Student: The target is a phage tail assembly protein from the Terrabacteria group: MLATEVPFTLPRGVLDSSGALHRDGVMRLATARDEIEPLRDPAVRANGAYLSVLLLARTVVRVGGIEPVTPEILENMFAVDFDHLQRLYERLNASGEVVGTVTCPGCGDAFDVDLSAIEDGGLGG

The starting binder is a nanobody, numbered sequentially along its chain: QLQLVESGGGLVQAGGSMRLSCAASRNIGSDLVGWHRQAPGKQRELVAKIFRAFTDYADSVKGRFTISRDNTKNTVYLQMNSLKVEDTAVYYCAAVSLFRGKEYWGQGTQVTVSS

This is the structural model for those sequences.
Amino acid sequence: MLATEVPFTLPRGVLDSSGALHRDGVMRLATARDEIEPLRDPAVRANGAYLSVLLLARTVVRVGGIEPVTPEILENMFAVDFDHLQRLYERLNASGEVVGTVTCPGCGDAFDVDLSAIEDGGLGG
Amino acid sequence: QLQLVESGGGLVQAGGSMRLSCAASRNIGSDLVGWHRQAPGKQRELVAKIFRAFTDYADSVKGRFTISRDNTKNTVYLQMNSLKVEDTAVYYCAAVSLFRGKEYWGQGTQVTVSS
Repeated sequence: MLATEVPFTLPRGVLDSSGALHRDGVMRLATARDEIEPLRDPAVRANGAYLSVLLLARTVVRVGGIEPVTPEILENMFAVDFDHLQRLYERLNASGEVVGTVTCPGCGDAFDVDLSAIEDGGLGG
Repeated sequence: QLQLVESGGGLVQAGGSMRLSCAASRNIGSDLVGWHRQAPGKQRELVAKIFRAFTDYADSVKGRFTISRDNTKNTVYLQMNSLKVEDTAVYYCAAVSLFRGKEYWGQGTQVTVSS
């Protein structure tokens, strides 16, 4: 059984309107729709760099008590935190690798998947 | 630092076909890659783009142009069929890194479609 959501901890964190700092959150796996629809979005057609914002807005479920995580919230994150989410998104969605190398008690069964293939090309799958 | 080099442009008769190539200096399999074109006196327009296995096309080229990728060669292609005189333009390859949104452009390759 594969986990469809993955917890994360941001390097710096997001401040909410009360001044509280939130570092812990959850990202879900993207569906084909999640990747197709942003490609057609006028904002992405105008500025390709905005693709990452829309992909993350669809897949970051929450950051602490912040739900939903809107494009505006993502735009205002510290750069290192945004970069952290982009790397996590890529790891989860680009290779089809099992999320994490751990046997996850919370997800029931775990698959042993070789995440050493995070290296360049030649990913074993 | 990503370098993009387009090739494959030239002169072709209307109704003909042509394949453009965009060779990248690194793996671009996780980048948003697009072909743009600029005809004389017109603004540059997006023609086609690819992200992972997913593509999107300008209405003016749907059904005639196909964007594809060969990650083993770090190359993105634009197959152009049923070419029309109005497809005459300089074609540019562009890549946008998901990491920090950095945008990279090639030098362009001329495509001229004669009637």

How does it sit?

Tutor: It lies across a mostly helical surface. In its CDR2 loop, Phe51 rests against target Glu35, Leu39, Leu51 and Leu55, with salt bridges nearby. CDR3 covers target Gly48, Ala49 and Ser52 and reaches Gln86. All structures and binding effects here are computed, and none has been tested experimentally.

Student: The first round is V96L. Binder Val96 touches target Gly48 and Ala49. Does the variant bind less or more avidly?

Tutor: Far less avidly, by prediction, with no reliable pose. Leucine may be hard to accommodate with the surrounding residues as they are.

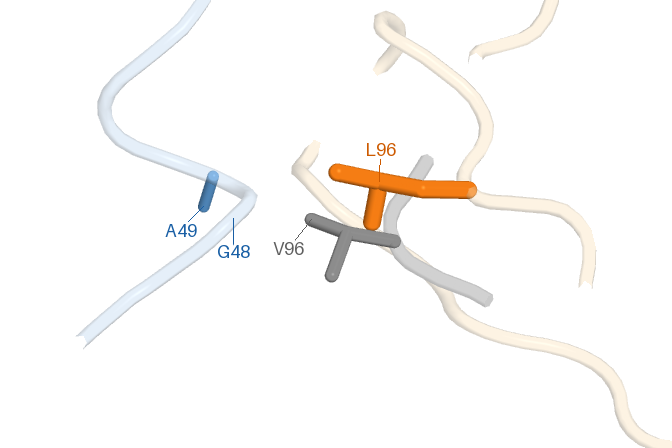
V96L beside target Gly48 and Ala49, with the old side chain gray, the new one orange and target residues blue. Throughout, dashed lines are the polar contacts of just the one model drawn; the description keeps to bonds found in a majority of the models.

Student: In K49V+V96H+F99N, Val96 changes along with Lys49, which hydrogen-bonds to the target's Leu39 backbone, and Phe99, which touches target Gln86 and Arg87. Would binding differ?

Tutor: Yes, it is predicted to be much weaker. No convincing pose emerges, and the blame can't be assigned to one edit.

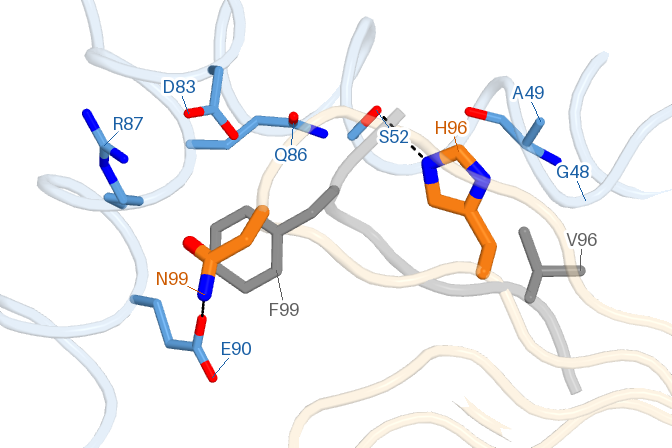
F99N and V96H, with target Gly48, Ala49, Gln86 and Arg87.

Student: Binder Asp56 forms a salt bridge with target Arg45. Does D56E retain less affinity than the starting design?

Tutor: Yes, less is predicted, and its placement is uncertain. The charge is unchanged, so the extra length probably fits poorly.

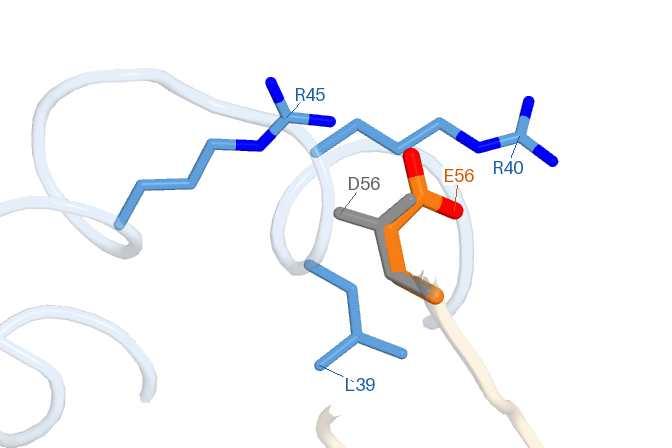
D56E laid onto the earlier pose, near target Leu39, Arg40 and Arg45.

Student: Binder Arg52 pairs with target Glu35 and Glu90 and touches Ala94. Is R52S favourable?

Tutor: No, it is modelled as unfavourable. Serine hydrogen-bonds to Glu35, but both salt bridges go, suggesting that this acidic patch prefers a long, positive side chain.

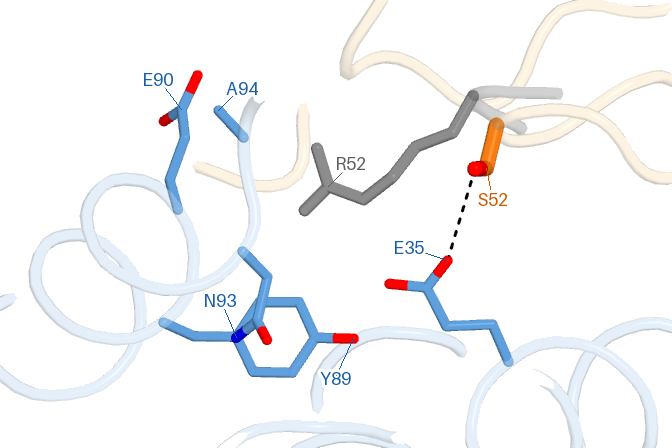
R52S with target Glu35, Glu90 and Ala94.

Student: Next is S30K+T55L+F99K. Ser30 hydrogen-bonds to target Glu90, Thr55 grazes target Leu39, and Phe99 meets target Gln86 and Arg87. How does it compare?

Tutor: Predicted binding is far worse, so the starting design stays. Losing the aromatic ring might matter, but there is no dependable pose to explain the result.

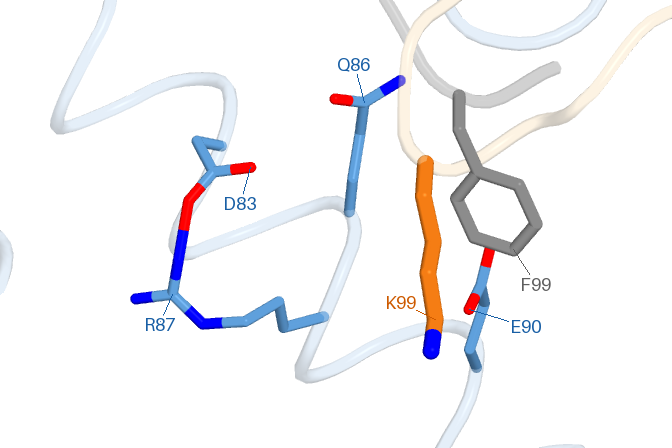
F99K among target Asp83, Gln86, Arg87 and Glu90.

Student: In D31Y+F54A, Asp31 has no steady contact, while Phe54 touches target Ala32, Glu35 and Ile36. Is binding less or more avid?

Tutor: More avid, by prediction, and this becomes the best design so far. Tyr31 makes no steady contact either, Ala54 keeps Ile36, and binder Arg52 loses its bridge to target Glu90. These contacts don't explain the gain.

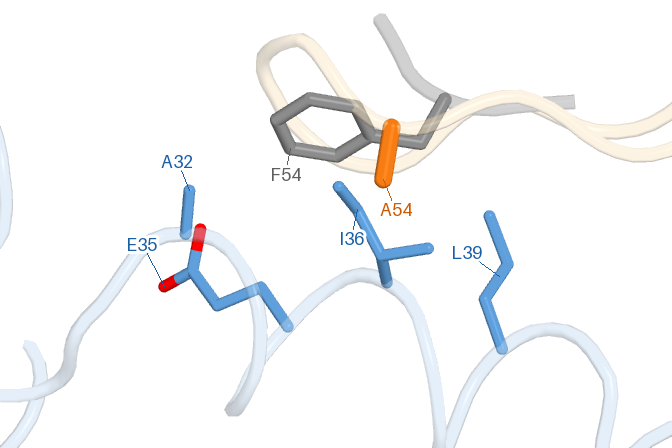
F54A beside target Ala32, Glu35, Ile36 and Leu39.

Student: On that design, would K49M+V96L+L98I change binding? Lys49 bonds to target Leu39 but sits near positive Arg45. Val96 touches target Ala49. Leu98 lies against target Leu51 and Ser52, with backbone hydrogen bonds to Ser52 and Gln86.

Tutor: Yes, predicted binding is stronger, and all three edits carry forward. The pose shifts: Met49 lies against target Leu39 and Arg45, Leu96 covers Gly48 and Ala49, and Ile98 keeps the packing without those backbone bonds. Binder framework residue Leu46 gains a backbone hydrogen bond to Arg45, and Phe99 reaches target Tyr89.

Removing the repulsion from Arg45 plausibly helps, though no edit is isolated. V96L alone did very badly, so its effect appears to depend on its neighbours.

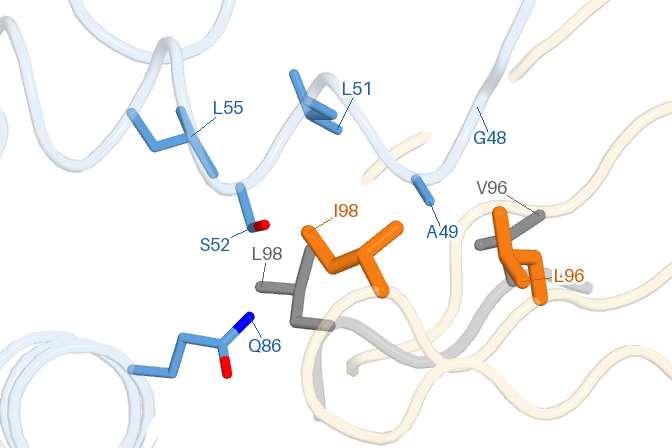
L98I and V96L, with target Gly48, Ala49, Leu51 and Ser52.

Student: Binder Ala54 now touches target Ile36 and Leu39, and Ile98 touches target Leu51 and Ser52. Does A54Y+I98F retain less affinity?

Tutor: Yes, far less is expected, and no trustworthy pose appears. The rings may crowd the helices, although position 54 held phenylalanine in the starting design.

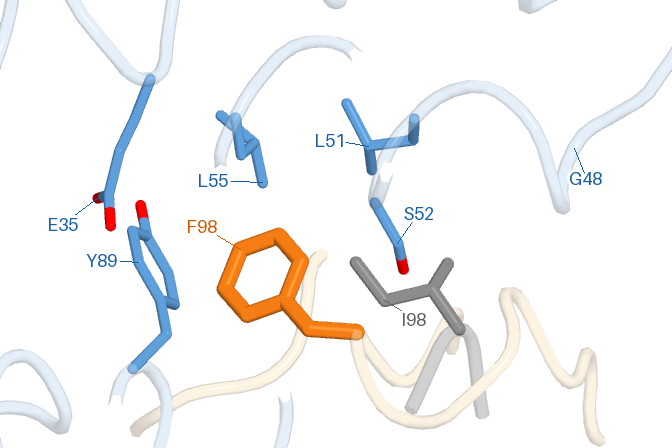
I98F near target Leu51, Ser52, Leu55 and Tyr89.

Student: Is G29Q+D56Y+F99Y favourable? Gly29 grazes target Glu97. Asp56 bridges to target Arg45 and touches Leu39 and Arg40. Phe99 contacts target Ser52, Gln86, Tyr89 and Glu90.

Tutor: No, the prediction is unfavourable. Gln29 rests on Glu97, Tyr56 hydrogen-bonds to Arg45, and Tyr99 to Glu90. However, the salt bridge goes, position 99 leaves Ser52 and Tyr89, and binder Ile98 loses its packing. The new hydrogen bonds probably can't repay those losses.

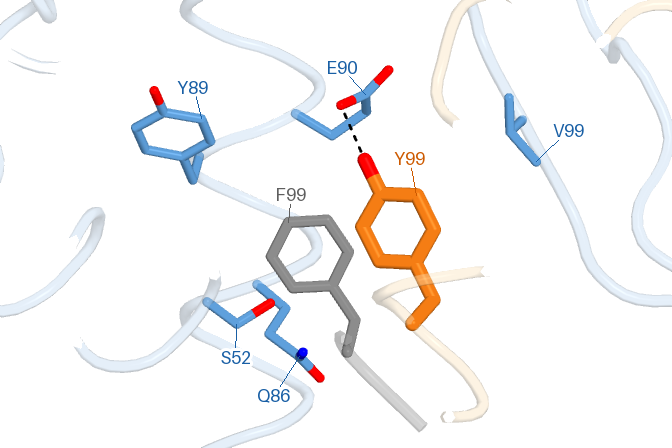
F99Y with target Ser52, Gln86, Tyr89 and Glu90.

Student: Binder Phe51 sits against target Glu35, Leu39, Leu51 and Leu55, and Leu96 against target Gly48 and Ala49. How does F51M+L96Q compare with the best design so far?

Tutor: It is predicted to bind far worse, without a settled pose. Losing the ring or putting a polar amide on a nonpolar patch could each be responsible.

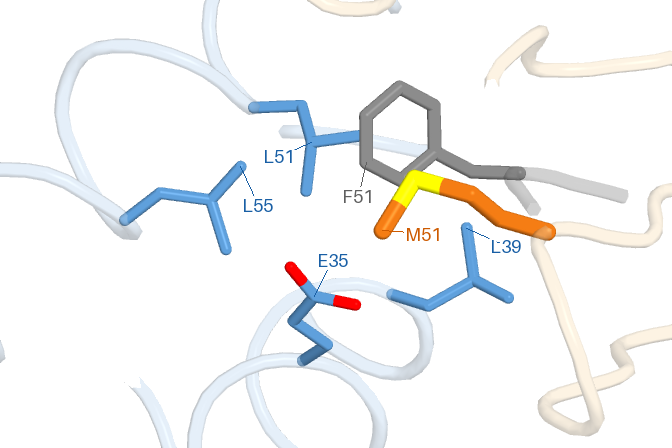
F51M among target Glu35, Leu39, Leu51 and Leu55.

Student: In G29A+M49K+L96T, Gly29 brushes target Glu97, Met49 touches target Leu39 and Arg45, and Leu96 covers target Gly48 and Ala49. Is binding less or more avid?

Tutor: Less avid, in the model. Ala29 has no steady contact. Lys49 regains its bond to the Leu39 backbone but again sits near Arg45, while Thr96 reaches only Gly48. Repulsion and thinner packing are plausible causes.

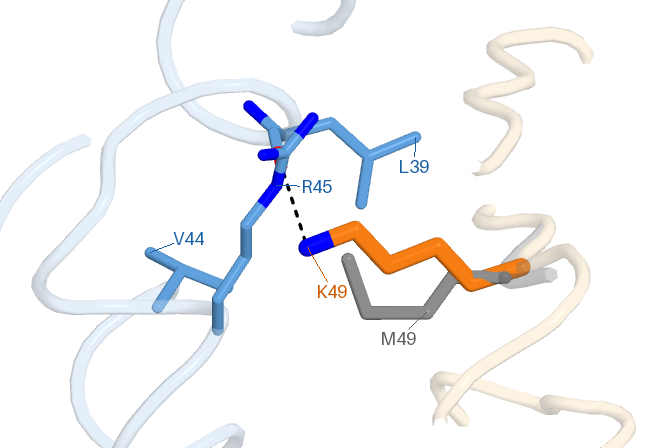
M49K beside target Leu39, Val44 and Arg45.

Student: Binder Ser97 has no lasting contact with the target. Would S97D make any difference?

Tutor: Yes, it is predicted to bind more strongly and becomes the best design so far. Asp97 lies near target Glu90, a like charge, so the contacts don't account for this. An effect on loop shape is one guess.

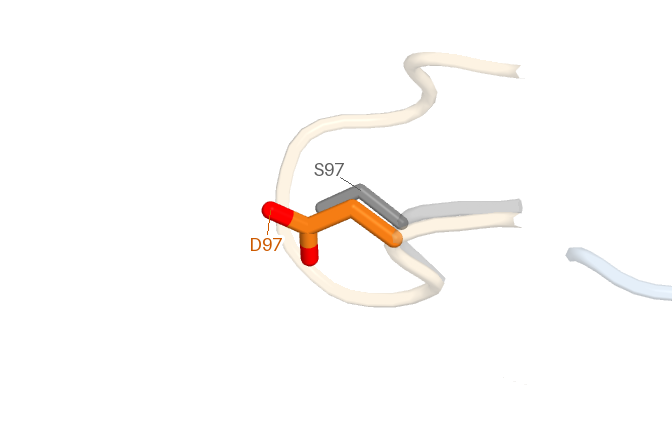
S97D, with no target residue close enough to draw.

Student: Does F51L+L96G retain less affinity than that design? Phe51 still meets the target's Glu35 and leucine cluster, and Leu96 its Gly48 and Ala49.

Tutor: Yes, computed affinity is far lower. Binder Leu51 touches only Glu35, Gly96 makes no steady contact, and binder Leu46 lets go of target Arg45. The smaller residues seem to hollow out the hydrophobic centre.

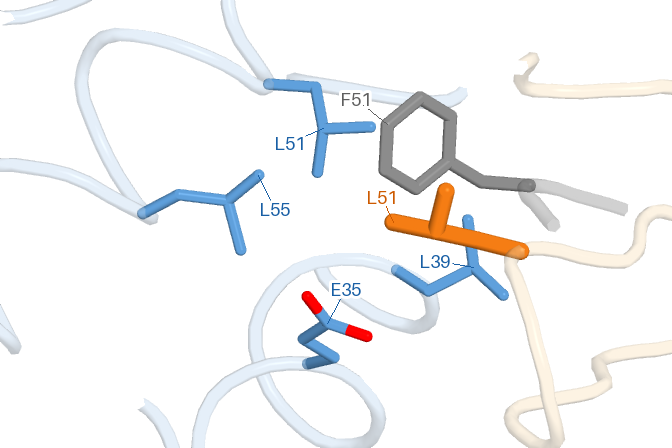
F51L with target Glu35, Leu39, Leu51 and Leu55.

Student: Binder Gly29 now just brushes target Ser95. Is G29D favourable?

Tutor: It is neutral by prediction and isn't kept. Asp29 also only brushes Ser95, probably too peripheral a contact to matter.

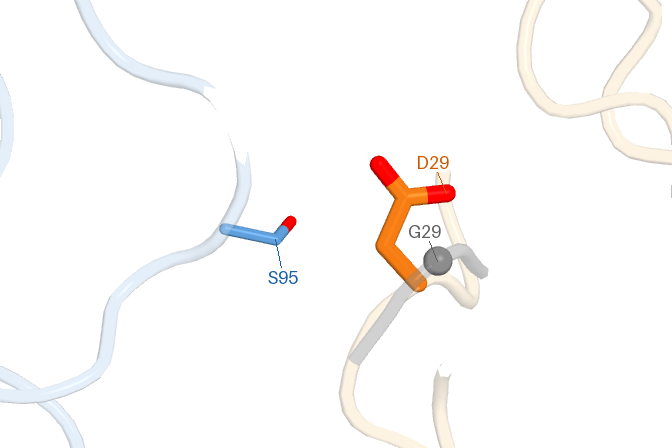
G29D near target Ser95.

Student: Binder Asp56 still touches target Leu39 and Arg40 and bridges to Arg45. How does D56N compare?

Tutor: It is expected to bind comparably, and Asp56 stays. Asn56 keeps Leu39 and hydrogen-bonds to Arg45. Given the earlier glutamate result, length may matter more than charge here.

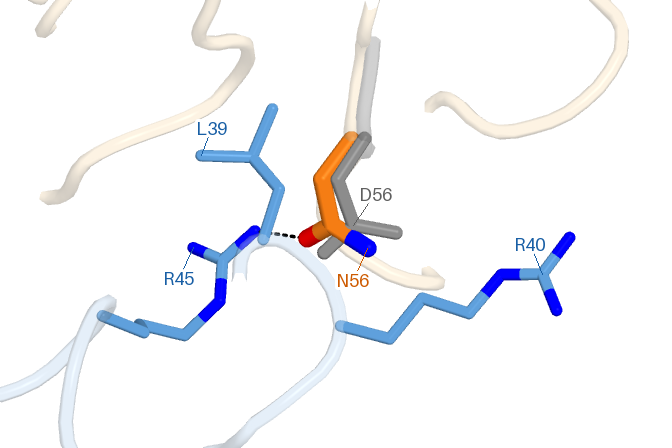
D56N beside target Leu39, Arg40 and Arg45.

Student: Binder Met49 now touches target Leu39 and Val44, while Leu96 covers target Gly48 and Ala49. Does M49K+L96T bind less or more avidly?

Tutor: Less avidly, the prediction says. Lys49 bonds to the Leu39 backbone but leaves Val44, and Thr96 loses Ala49. Target Arg45 also loses its bonds to binder Leu46 and Asp56. The pair does harm without G29A, which suggests that one or both sites prefer a hydrophobic residue.

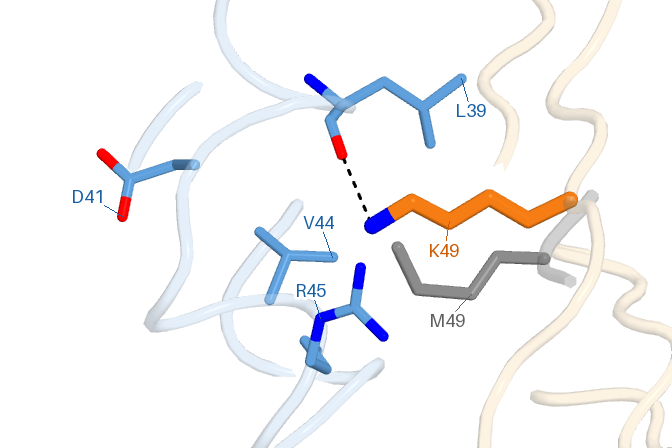
M49K with target Leu39, Asp41, Val44 and Arg45.

Student: Which design is best overall?

Tutor: The one carrying D31Y+K49M+F54A+V96L+S97D+L98I. It has a confidently modelled interface and is predicted to bind far better than the start: QLQLVESGGGLVQAGGSMRLSCAASRNIGSYLVGWHRQAPGKQRELVAMIFRAATDYADSVKGRFTISRDNTKNTVYLQMNSLKVEDTAVYYCAALDIFRGKEYWGQGTQVTVSS

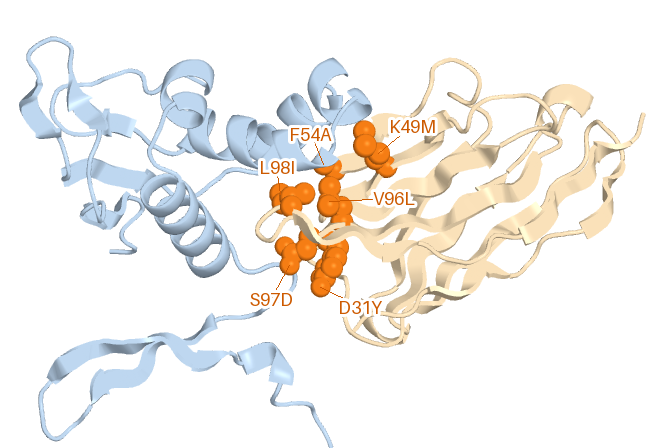
The final complex, with the target pale blue, the binder pale orange and side chains changed from the start as orange spheres.

Student: What does this target want from a binder?

Tutor: The predictions favour a hydrophobic centre: Phe51 on the target's leucine cluster, Met49 on its Leu39 and Val44, Leu96 over its Gly48 and Ala49, Ile98 on its Leu51 and Ser52, and Phe99 reaching its Tyr89. These were mostly changed in groups, so treat them as a set.

Around that centre, they favour Arg52 facing target Glu35 and a short aspartate or asparagine at 56 facing target Arg45. They also favour Asp97, and Tyr31 together with Ala54, for reasons the contacts leave open.

They disfavour serine at 52, longer side chains at 56, rings added at 54 and 98 together, and combinations that trade the central hydrophobic residues for smaller or more polar ones.